The target is an ASCH domain-containing protein from Bacillota.

Target sequence: MFALNFQSSHHEELLQSRIKNCTVRLGDLREVYAENSLVWITFGKKLSPRKKMYQAIIDKIHIKKFSQLTAEDLVHQNPTITTTEELIKFFETLYAKSISPNDIVSVIYFSEVLGE

Starting minibinder sequence: VPLSPEEEEEIFREVIRYLERGQYRAALELMDSSDLSAAVLRAIERRARELMAASEGNPDSRRRLELFLYIYFNN

A model of the two together, with the target as the first chain:
């Protein structure tokens, strides 16, 4: 079972409250993540042990350009980032490289699965 | 429950074996399902970068190792 890992303390809080049910990742990640598959939702900073927060199912994966992201995608990914331009700047800082609106992202929607 | 040092060493060896065989998804899945310490995570990253440097003449192996490093360590 693969994991969707999150490093930001803001993301950990949003995930704990179950507000965040979408993540946007650079590139086409369908080689690893598949619709209707189970994943761990984890939190851990780079090179740190990961904390398993809960198990989820991947509801949908959309491969989009940054320019094709919708307000719905942004709200469910991180409601504090309200525009695509803000998200691009965030990714440029995170990856220390230039990001084009035509670059490809994986938009991954997920739902918590309760064990039992 | 944390892994023992012996259990972590076995997982480390298995991850590296998968990476050497070009089975990056198997390596990633084993890591994602294991409670790995910071020390073992650093060792895996270091070894993967060594393997990537050693695969200069094999762009497919380099691409797979780059994807592995990105997904686990830089997502």
């Amino acid at each position: 079972m693969f994991a969707l890992n999150f490093q930001s303390s803001h993301h950990e809080e949003l995930l704990q409250s179950r507000i965040k049910n979408c993540t946007v990742r650079l590139g086409d990640l369908r080689e690893v993540y598949a619709e209707n598959s189970l994943v761990w939702i984890t939190f851990g900073k780079k090179l740190s042990p990961r904390k398993k927060m809960y198990q989820a199912i991947i509801d949908k994966i959309h491969i989009k350009k940054f320019s094709q992201l919708t307000a719905e995608d942004l709200v469910h990914q991180n409601p504090t980032i309200t525009t695509t331009e803000e998200l691009i700047k965030f990714f440029e800082t995170l990856y220390a490289k230039s990001i084009s609106p035509n670059d490809i992202v994986s938009v991954i929607y997920f739902s918590e699965v309760l064990g039992e | 429950v944390p892994l023992s040092p012996e259990e972590e060493e076995e997982i480390f060896r298995e991850v590296i074996r998968y990476l050497e065989r070009g089975q990056y998804r198997a390596a990633l899945e084993l890591m994602d399902s294991s409670d790995l310490s910071a020390a073992v995570l650093r060792a895996i990253e270091r070894r993967a970068r060594e393997l990537m440097a050693a695969s200069e003449g094999n762009p497919d192996s380099r691409r797979r190792l780059e994807l592995f490093l990105y997904i686990y360590f830089n997502n």

All structures and effects on binding described here are computed, and none has been measured experimentally.

## Round 1

F73Y and N74D together leave predicted binding about level with the starting design, which is retained. In binder helix 4, Phe73 rests against target Leu47, and tyrosine keeps that contact while also reaching target Lys46. Binder residue 74 only grazes the target as either asparagine or aspartate. Small packing gains in helix 4 may be offset by losses in helix 3.

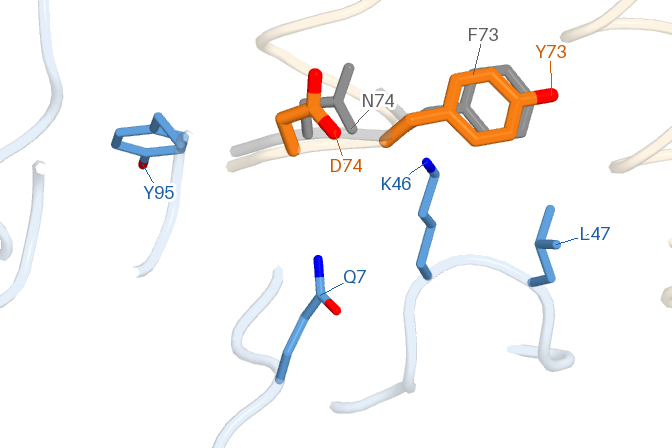
F73Y and N74D, with old side chains in gray, new ones in orange, and target Gln7, Lys46, Leu47 and Tyr95 in blue. Dashes in these pictures mark polar contacts in a single prediction; the text follows the consensus of the predictions, so the two can differ.

## Round 2

The combination of E29R, A38S and Y70R is expected to help, and all three are carried forward. In helix 3, binder Ala38 makes little contact, whereas serine hydrogen-bonds to the backbone of target Leu47. In helix 2, binder Arg29 stays against target Phe2 but loses the glutamate's contacts with target Met1. Binder Arg70 retains packing with target Leu26 and Tyr95, gives up the tyrosine's hydrogen bonds, and approaches the like charge of target Lys97. The serine bond is a plausible benefit, but its contribution is not isolated.

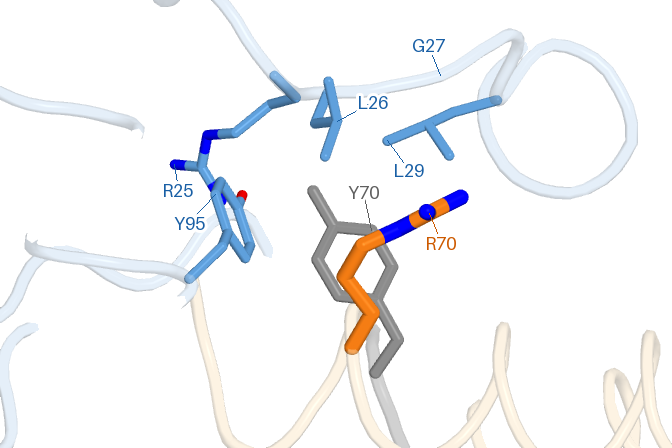
Y70R beside target Arg25, Leu26, Gly27, Leu29 and Tyr95.

## Round 3

With Y24R and N75W, the binder is predicted to bind much more weakly, and neither is kept. Binder residue 24, in helix 2, trades a hydrogen bond to target Glu31 for a salt bridge. At the binder's C terminus, Asn75 lies against target Arg25 and bonds through its backbone to target Gln7. Tryptophan loses both contacts and merely brushes target Tyr95, suggesting that its bulky ring fits poorly.

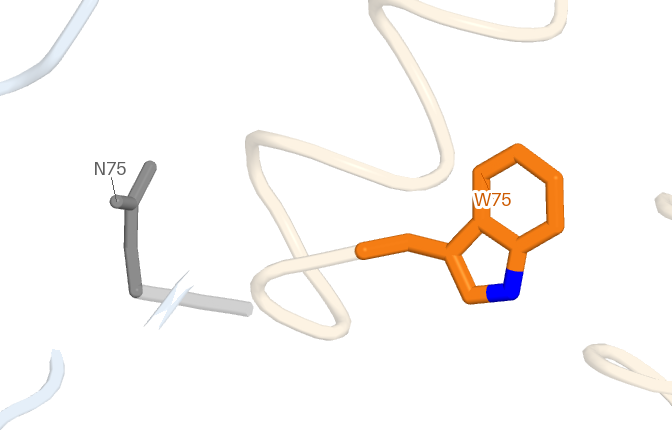
N75W, with the old binder laid onto the new pose and no target residue near enough to draw.

## Round 4

A variant carrying Y24H, L41F and R63Y scores far below the best design so far and is dropped. Beforehand, binder Tyr24 hydrogen-bonds to target Glu31, which binder Arg63 hardly reaches, and binder Leu41 sits against target Leu47 and Ser48. The variant cannot be placed reliably, so a histidine too short to bond or a phenylalanine too large to fit remains conjecture.

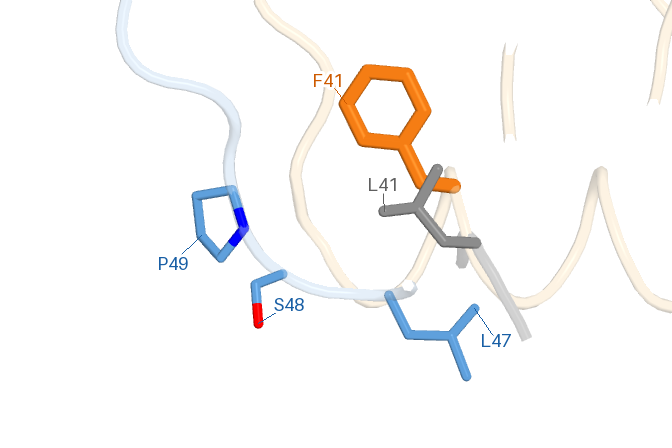
L41F next to target Leu47, Ser48 and Pro49.

## Round 5

F73Q with N75W is expected to hurt severely, and the pair is discarded. No dependable binding arrangement emerges. Glutamine puts a polar amide where the binder's aromatic ring meets the hydrophobic Leu47 of the target. Tryptophan again replaces the asparagine that contacts target Gln7 and Arg25, and either change could be responsible.

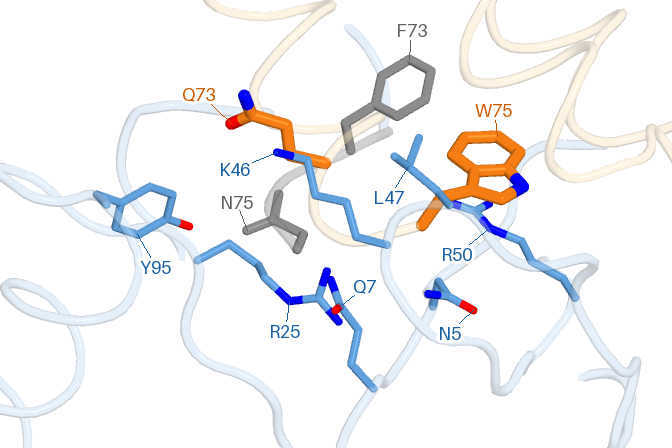
N75W and F73Q overlaid on the earlier pose, near target Gln7, Arg25, Leu47 and Tyr95.

## Round 6

L41F and R42L make the design far less likely to bind, by the model, and are not retained. Both original helix 3 residues press against target Leu47, with binder Leu41 also touching target Ser48. The variant's contacts are too uncertain to interpret, but the outcome suggests that hydrophobic side chains alone do not satisfy this target loop.

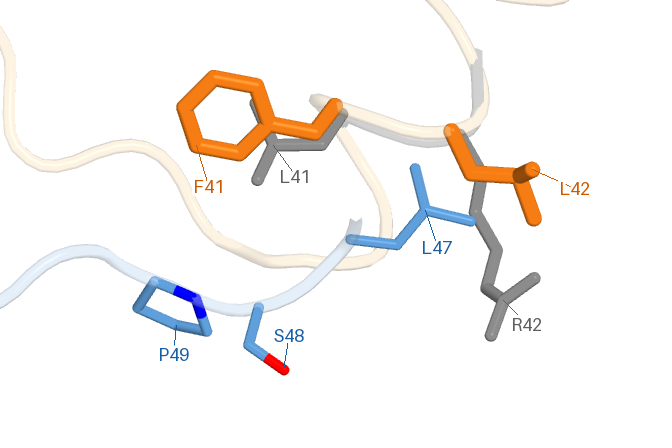
L41F and R42L superposed on the earlier pose, with target Leu47, Ser48 and Pro49.

## Round 7

Predicted binding is essentially unchanged by R29Q and N74Q, so the best design so far stands. Binder Gln29 contacts target Phe2 as the arginine does, and binder Gln74 preserves the contact with target Tyr95. Both sites appear to tolerate glutamine, although the hydrogen bond from binder Tyr24 to target Glu31 disappears.

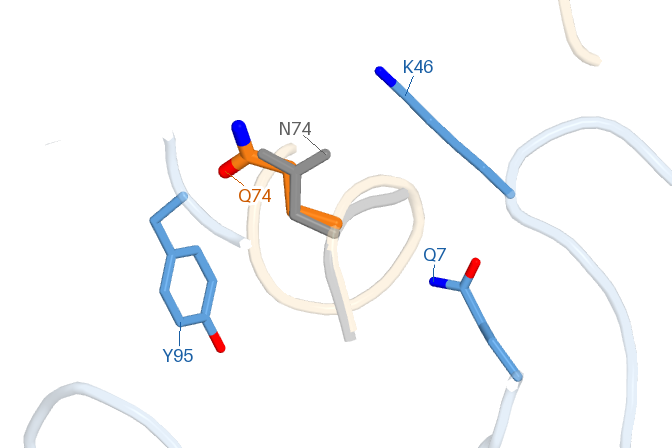
N74Q alongside target Gln7, Lys46 and Tyr95.

## Round 8

D32F plus N74D scores about the same as the best design so far and is not adopted. In helix 2, binder Asp32 hydrogen-bonds to the backbone of target Ala3 and forms a salt bridge with target Arg50. Phenylalanine keeps only the packing against target Phe2 and Ala3. Meanwhile, binder Asp74 gains a salt bridge to target Lys46, which may compensate.

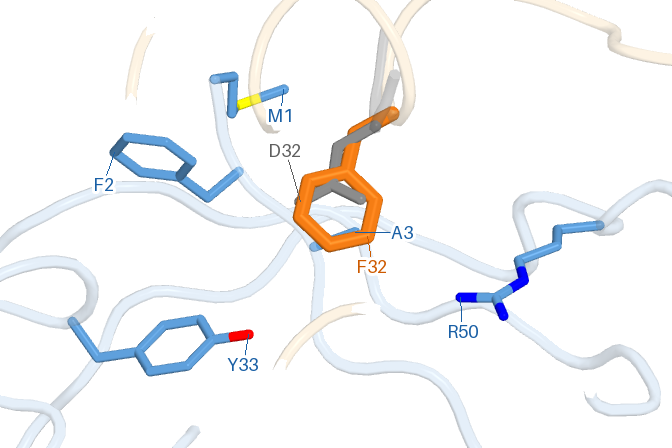
D32F among target Met1, Phe2, Ala3, Tyr33 and Arg50.

## Round 9

The L28M and N75K variant is expected to be a much weaker binder and is set aside. Binder Leu28 ordinarily lies against the hydrophobic Phe2 and Val32 of the target, and binder Asn75 against target Arg25. Methionine may fit less snugly, and lysine may be repelled by that arginine, but there is no trustworthy modelled complex to check either idea.

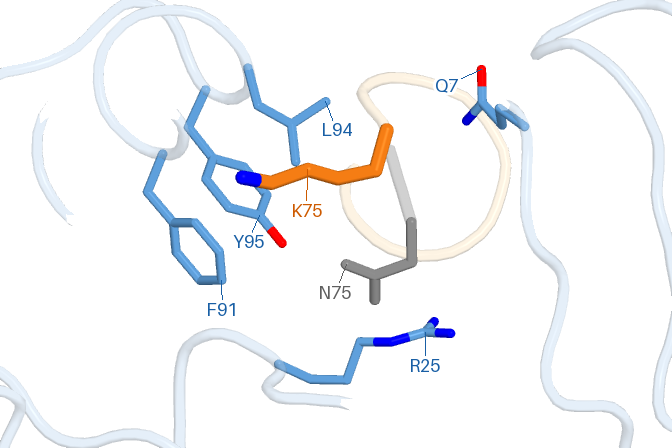
N75K placed on the earlier pose, near target Gln7, Arg25, Phe91, Leu94 and Tyr95.

## Round 10

Y72R and F73Y are expected to hurt, and neither is carried forward. In helix 4, binder Tyr72 lies along target Arg50 and bonds to it through its own backbone. Arginine preserves these contacts and adds a hydrogen bond to the backbone of target Lys46, but brings positive charge close to target Arg50. Repulsion is a reasonable explanation, since binder Tyr73 still contacts target Leu47.

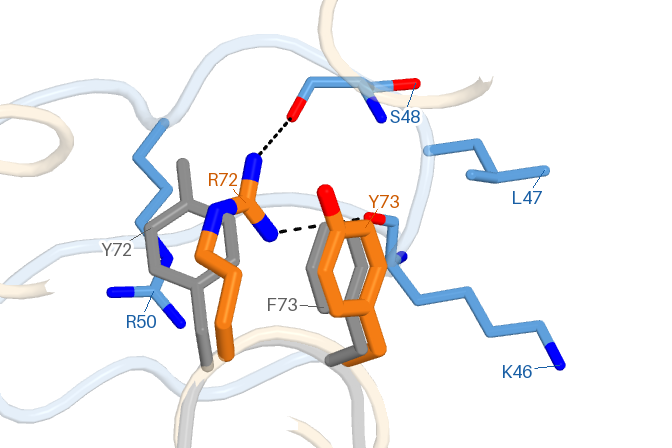
Y72R and F73Y with target Lys46, Leu47, Ser48 and Arg50.

## Round 11

Introducing I71M and F73H makes binding far less likely, by the model, so both are dropped. Binder Ile71 contacts target Leu29 and Val32, and binder Phe73 contacts target Leu47. A flexible methionine and a more polar histidine may suit these nonpolar surfaces less well, although the variant's position on the target is unresolved.

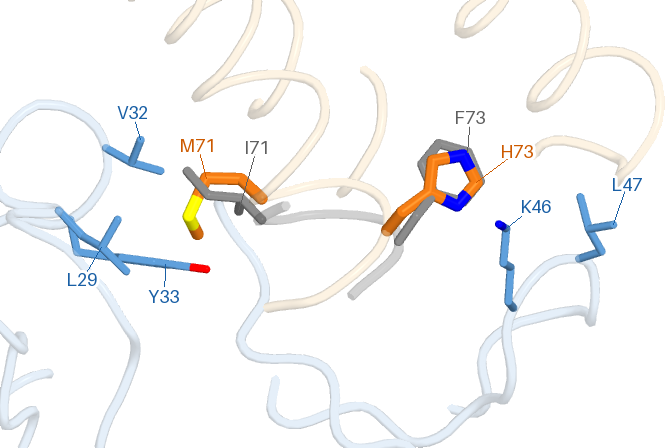
I71M and F73H near target Leu29, Val32, Tyr33, Lys46 and Leu47.

## Round 12

D32E combined with I71F scores far below the best design so far, which stays in place. No reliable complex is predicted. Glutamate conserves the charge, but its extra length could misalign the bonds to target Ala3 and Arg50. Phenylalanine could also crowd target Leu29 and Val32, where the binder's isoleucine fits.

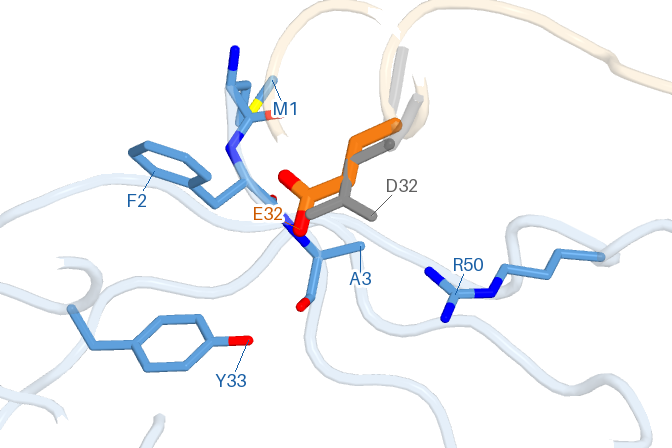
D32E laid onto the earlier pose, with target Met1, Phe2, Ala3, Tyr33 and Arg50.

## Round 13

R63N and I71L have little expected effect on binding and are not kept. Binder residue 63, in helix 4, loses only a marginal contact with target Glu31. Binder Leu71 still meets target Leu29, though no longer target Val32. This suggests that position 71 accepts an aliphatic side chain of the same size.

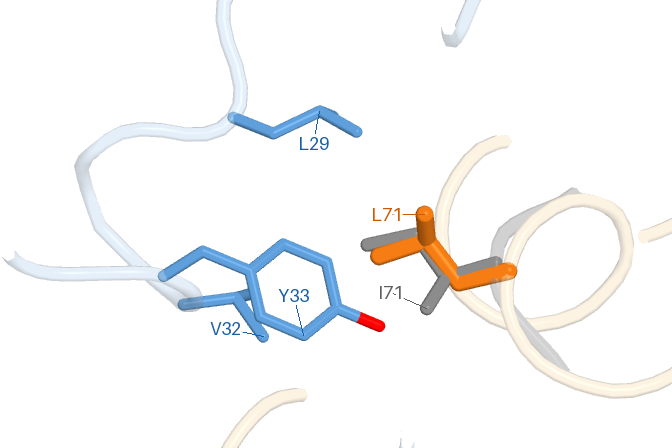
I71L facing target Leu29, Val32 and Tyr33.

## Round 14

With M31A and E45Y, the design is predicted to bind more tightly and becomes the best design so far. In helix 3, binder Glu45 forms a salt bridge with target Lys46. Tyrosine replaces this with a hydrogen bond and packs against both Lys46 and Leu47 of the target, plausibly suiting a loop that is part polar and part hydrophobic. Binder residue 31 has no persistent target contact before or after, though an indirect effect is possible. Elsewhere, binder Arg70 and Phe73 gain hydrogen bonds with target Leu26 and Gln7, respectively.

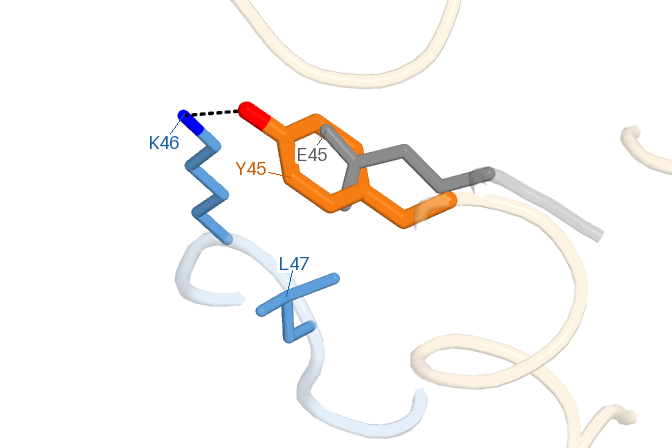
E45Y beside target Lys46 and Leu47.

## Round 15

R29A, L36R and F73W together are expected to hurt greatly and are discarded. Alanine removes most of a side chain that contacts target Phe2, arginine adds charge to a binder loop that only skims target Pro49, and tryptophan enlarges the ring facing target Leu47. With no credible placement of the variant, the contacts cannot identify the cause.

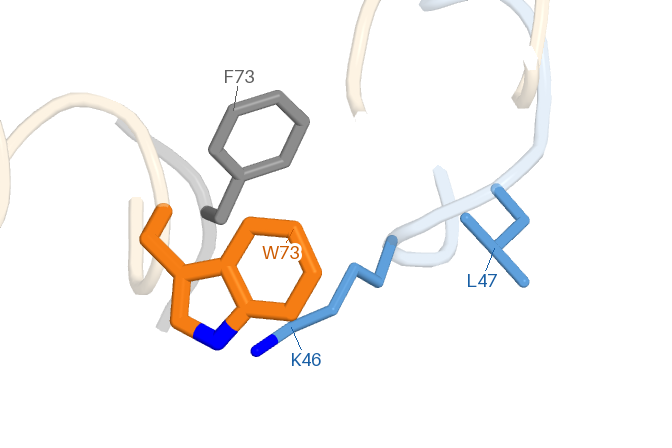
F73W with target Lys46 and Leu47.

## Round 16

The R25H, F73D and N74I variant is predicted to bind far more weakly and is not retained. Binder His25 loses the arginine's packing with target Phe2 and its hydrogen bond to the backbone of target Glu31. Binder Asp73 exchanges contact with target Leu47 for a salt bridge to target Lys46. Binder Ile74 reaches target Leu94 but drops the asparagine's bond to that lysine, which binder Tyr45 also releases. The new contacts apparently cannot cover these losses.

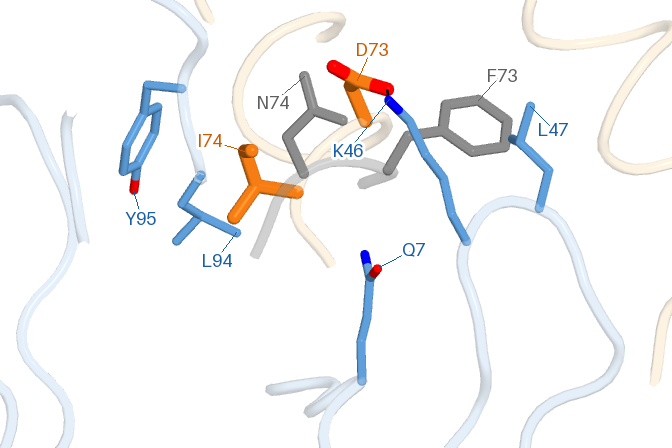
N74I and F73D among target Gln7, Lys46, Leu47, Leu94 and Tyr95.

## Round 17

R70M with N74D scores above the best design so far, and both mutations are adopted. Binder Met70 loses the arginine's hydrogen bond to the backbone of target Leu26, but keeps packing against that residue and target Tyr95 with an uncharged side chain. Binder Asp74 turns a hydrogen bond with target Lys46 into a salt bridge and adds a backbone bond to target Gln7. Since the pairs containing N74D are neutral in rounds 1 and 8, the gain may depend on methionine or on the changed background.

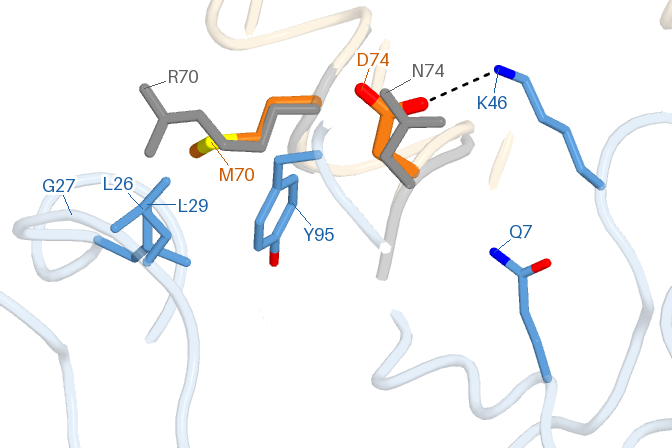
N74D and R70M near target Gln7, Leu26, Leu29, Lys46 and Tyr95.

## Round 18

D32F and I71V yield what is expected to be a weaker binder, so neither is kept. Binder Phe32 again forfeits the polar bonds to target Ala3 and Arg50. Binder Val71 keeps contact with target Leu29 and adds target Val32 and Tyr33. Unlike in round 8, no new salt bridge accompanies the loss of the aspartate, which may explain the difference, although valine could also contribute.

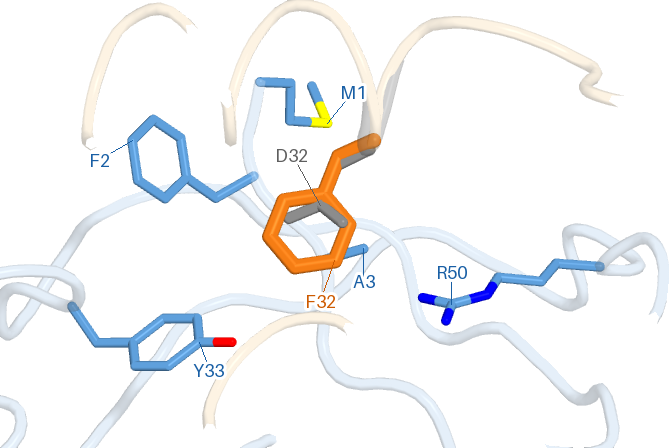
D32F next to target Met1, Phe2, Ala3, Tyr33 and Arg50.

## Round 19

Y24R and N75E leave the design much less likely to bind, by the model, and are dropped. Binder Arg24 forms a salt bridge with target Glu31 but lacks the tyrosine's packing against target Val32. Binder Glu75 pairs with target Lys46 and abandons target Gln7, Arg25 and Tyr95. These charge pairs seem poor substitutes for the contacts they displace.

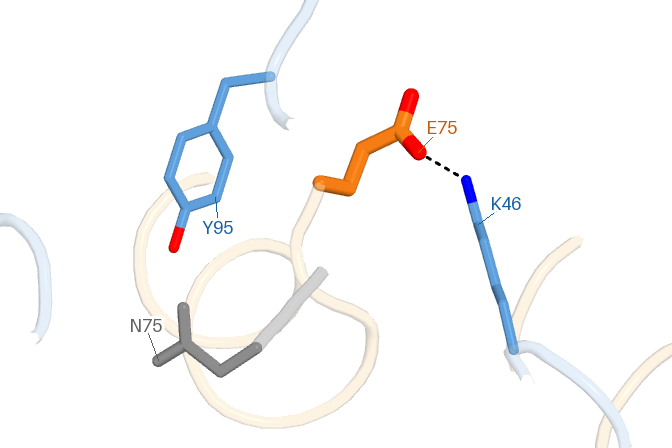
N75E with target Lys46 and Tyr95, the old binder laid onto the new pose.

## The resulting design

The best design overall comes from round 17 and is predicted to bind far more tightly than the starting design. It carries E29R, M31A, A38S, E45Y, Y70M and N74D.

Final sequence: VPLSPEEEEEIFREVIRYLERGQYRAALRLADSSDLSSAVLRAIYRRARELMAASEGNPDSRRRLELFLMIYFDN

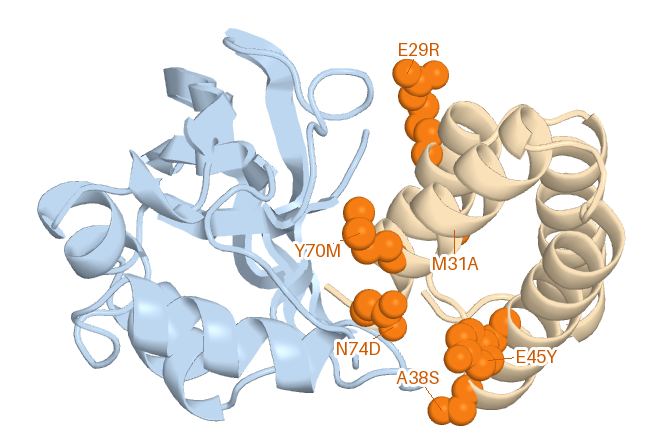
The final complex, with the target in pale blue, the binder in pale orange and side chains that differ from the start as orange spheres.

The predictions favor a binder that combines nonpolar packing with well-placed polar groups along the target loop from Lys46 to Arg50. Binder Leu41, Arg42, Tyr45 and Phe73 gather around target Leu47, while the small hydroxyl side chain of binder Ser38 bonds to its backbone. Target Lys46 takes a tyrosine at binder position 45 and an acid at 74, and target Arg50 takes a short acid at 32 and an uncharged aromatic at 72.

Beyond that loop, they favor hydrophobic side chains of moderate size: binder Leu28 against target Phe2 and Val32, binder Met70 against target Leu26 and Tyr95, and isoleucine or leucine at binder position 71 against target Leu29. Binder Tyr24 and Asn75 are best preserved, as every variant replacing either scores far lower.

The predictions disfavor positive charge at binder position 72, extra bulk at 41 or 71, and departures from phenylalanine or tyrosine at 73. They also caution against trading established packing for a new salt bridge. Because every round combines mutations, each preference for a single position remains an inference.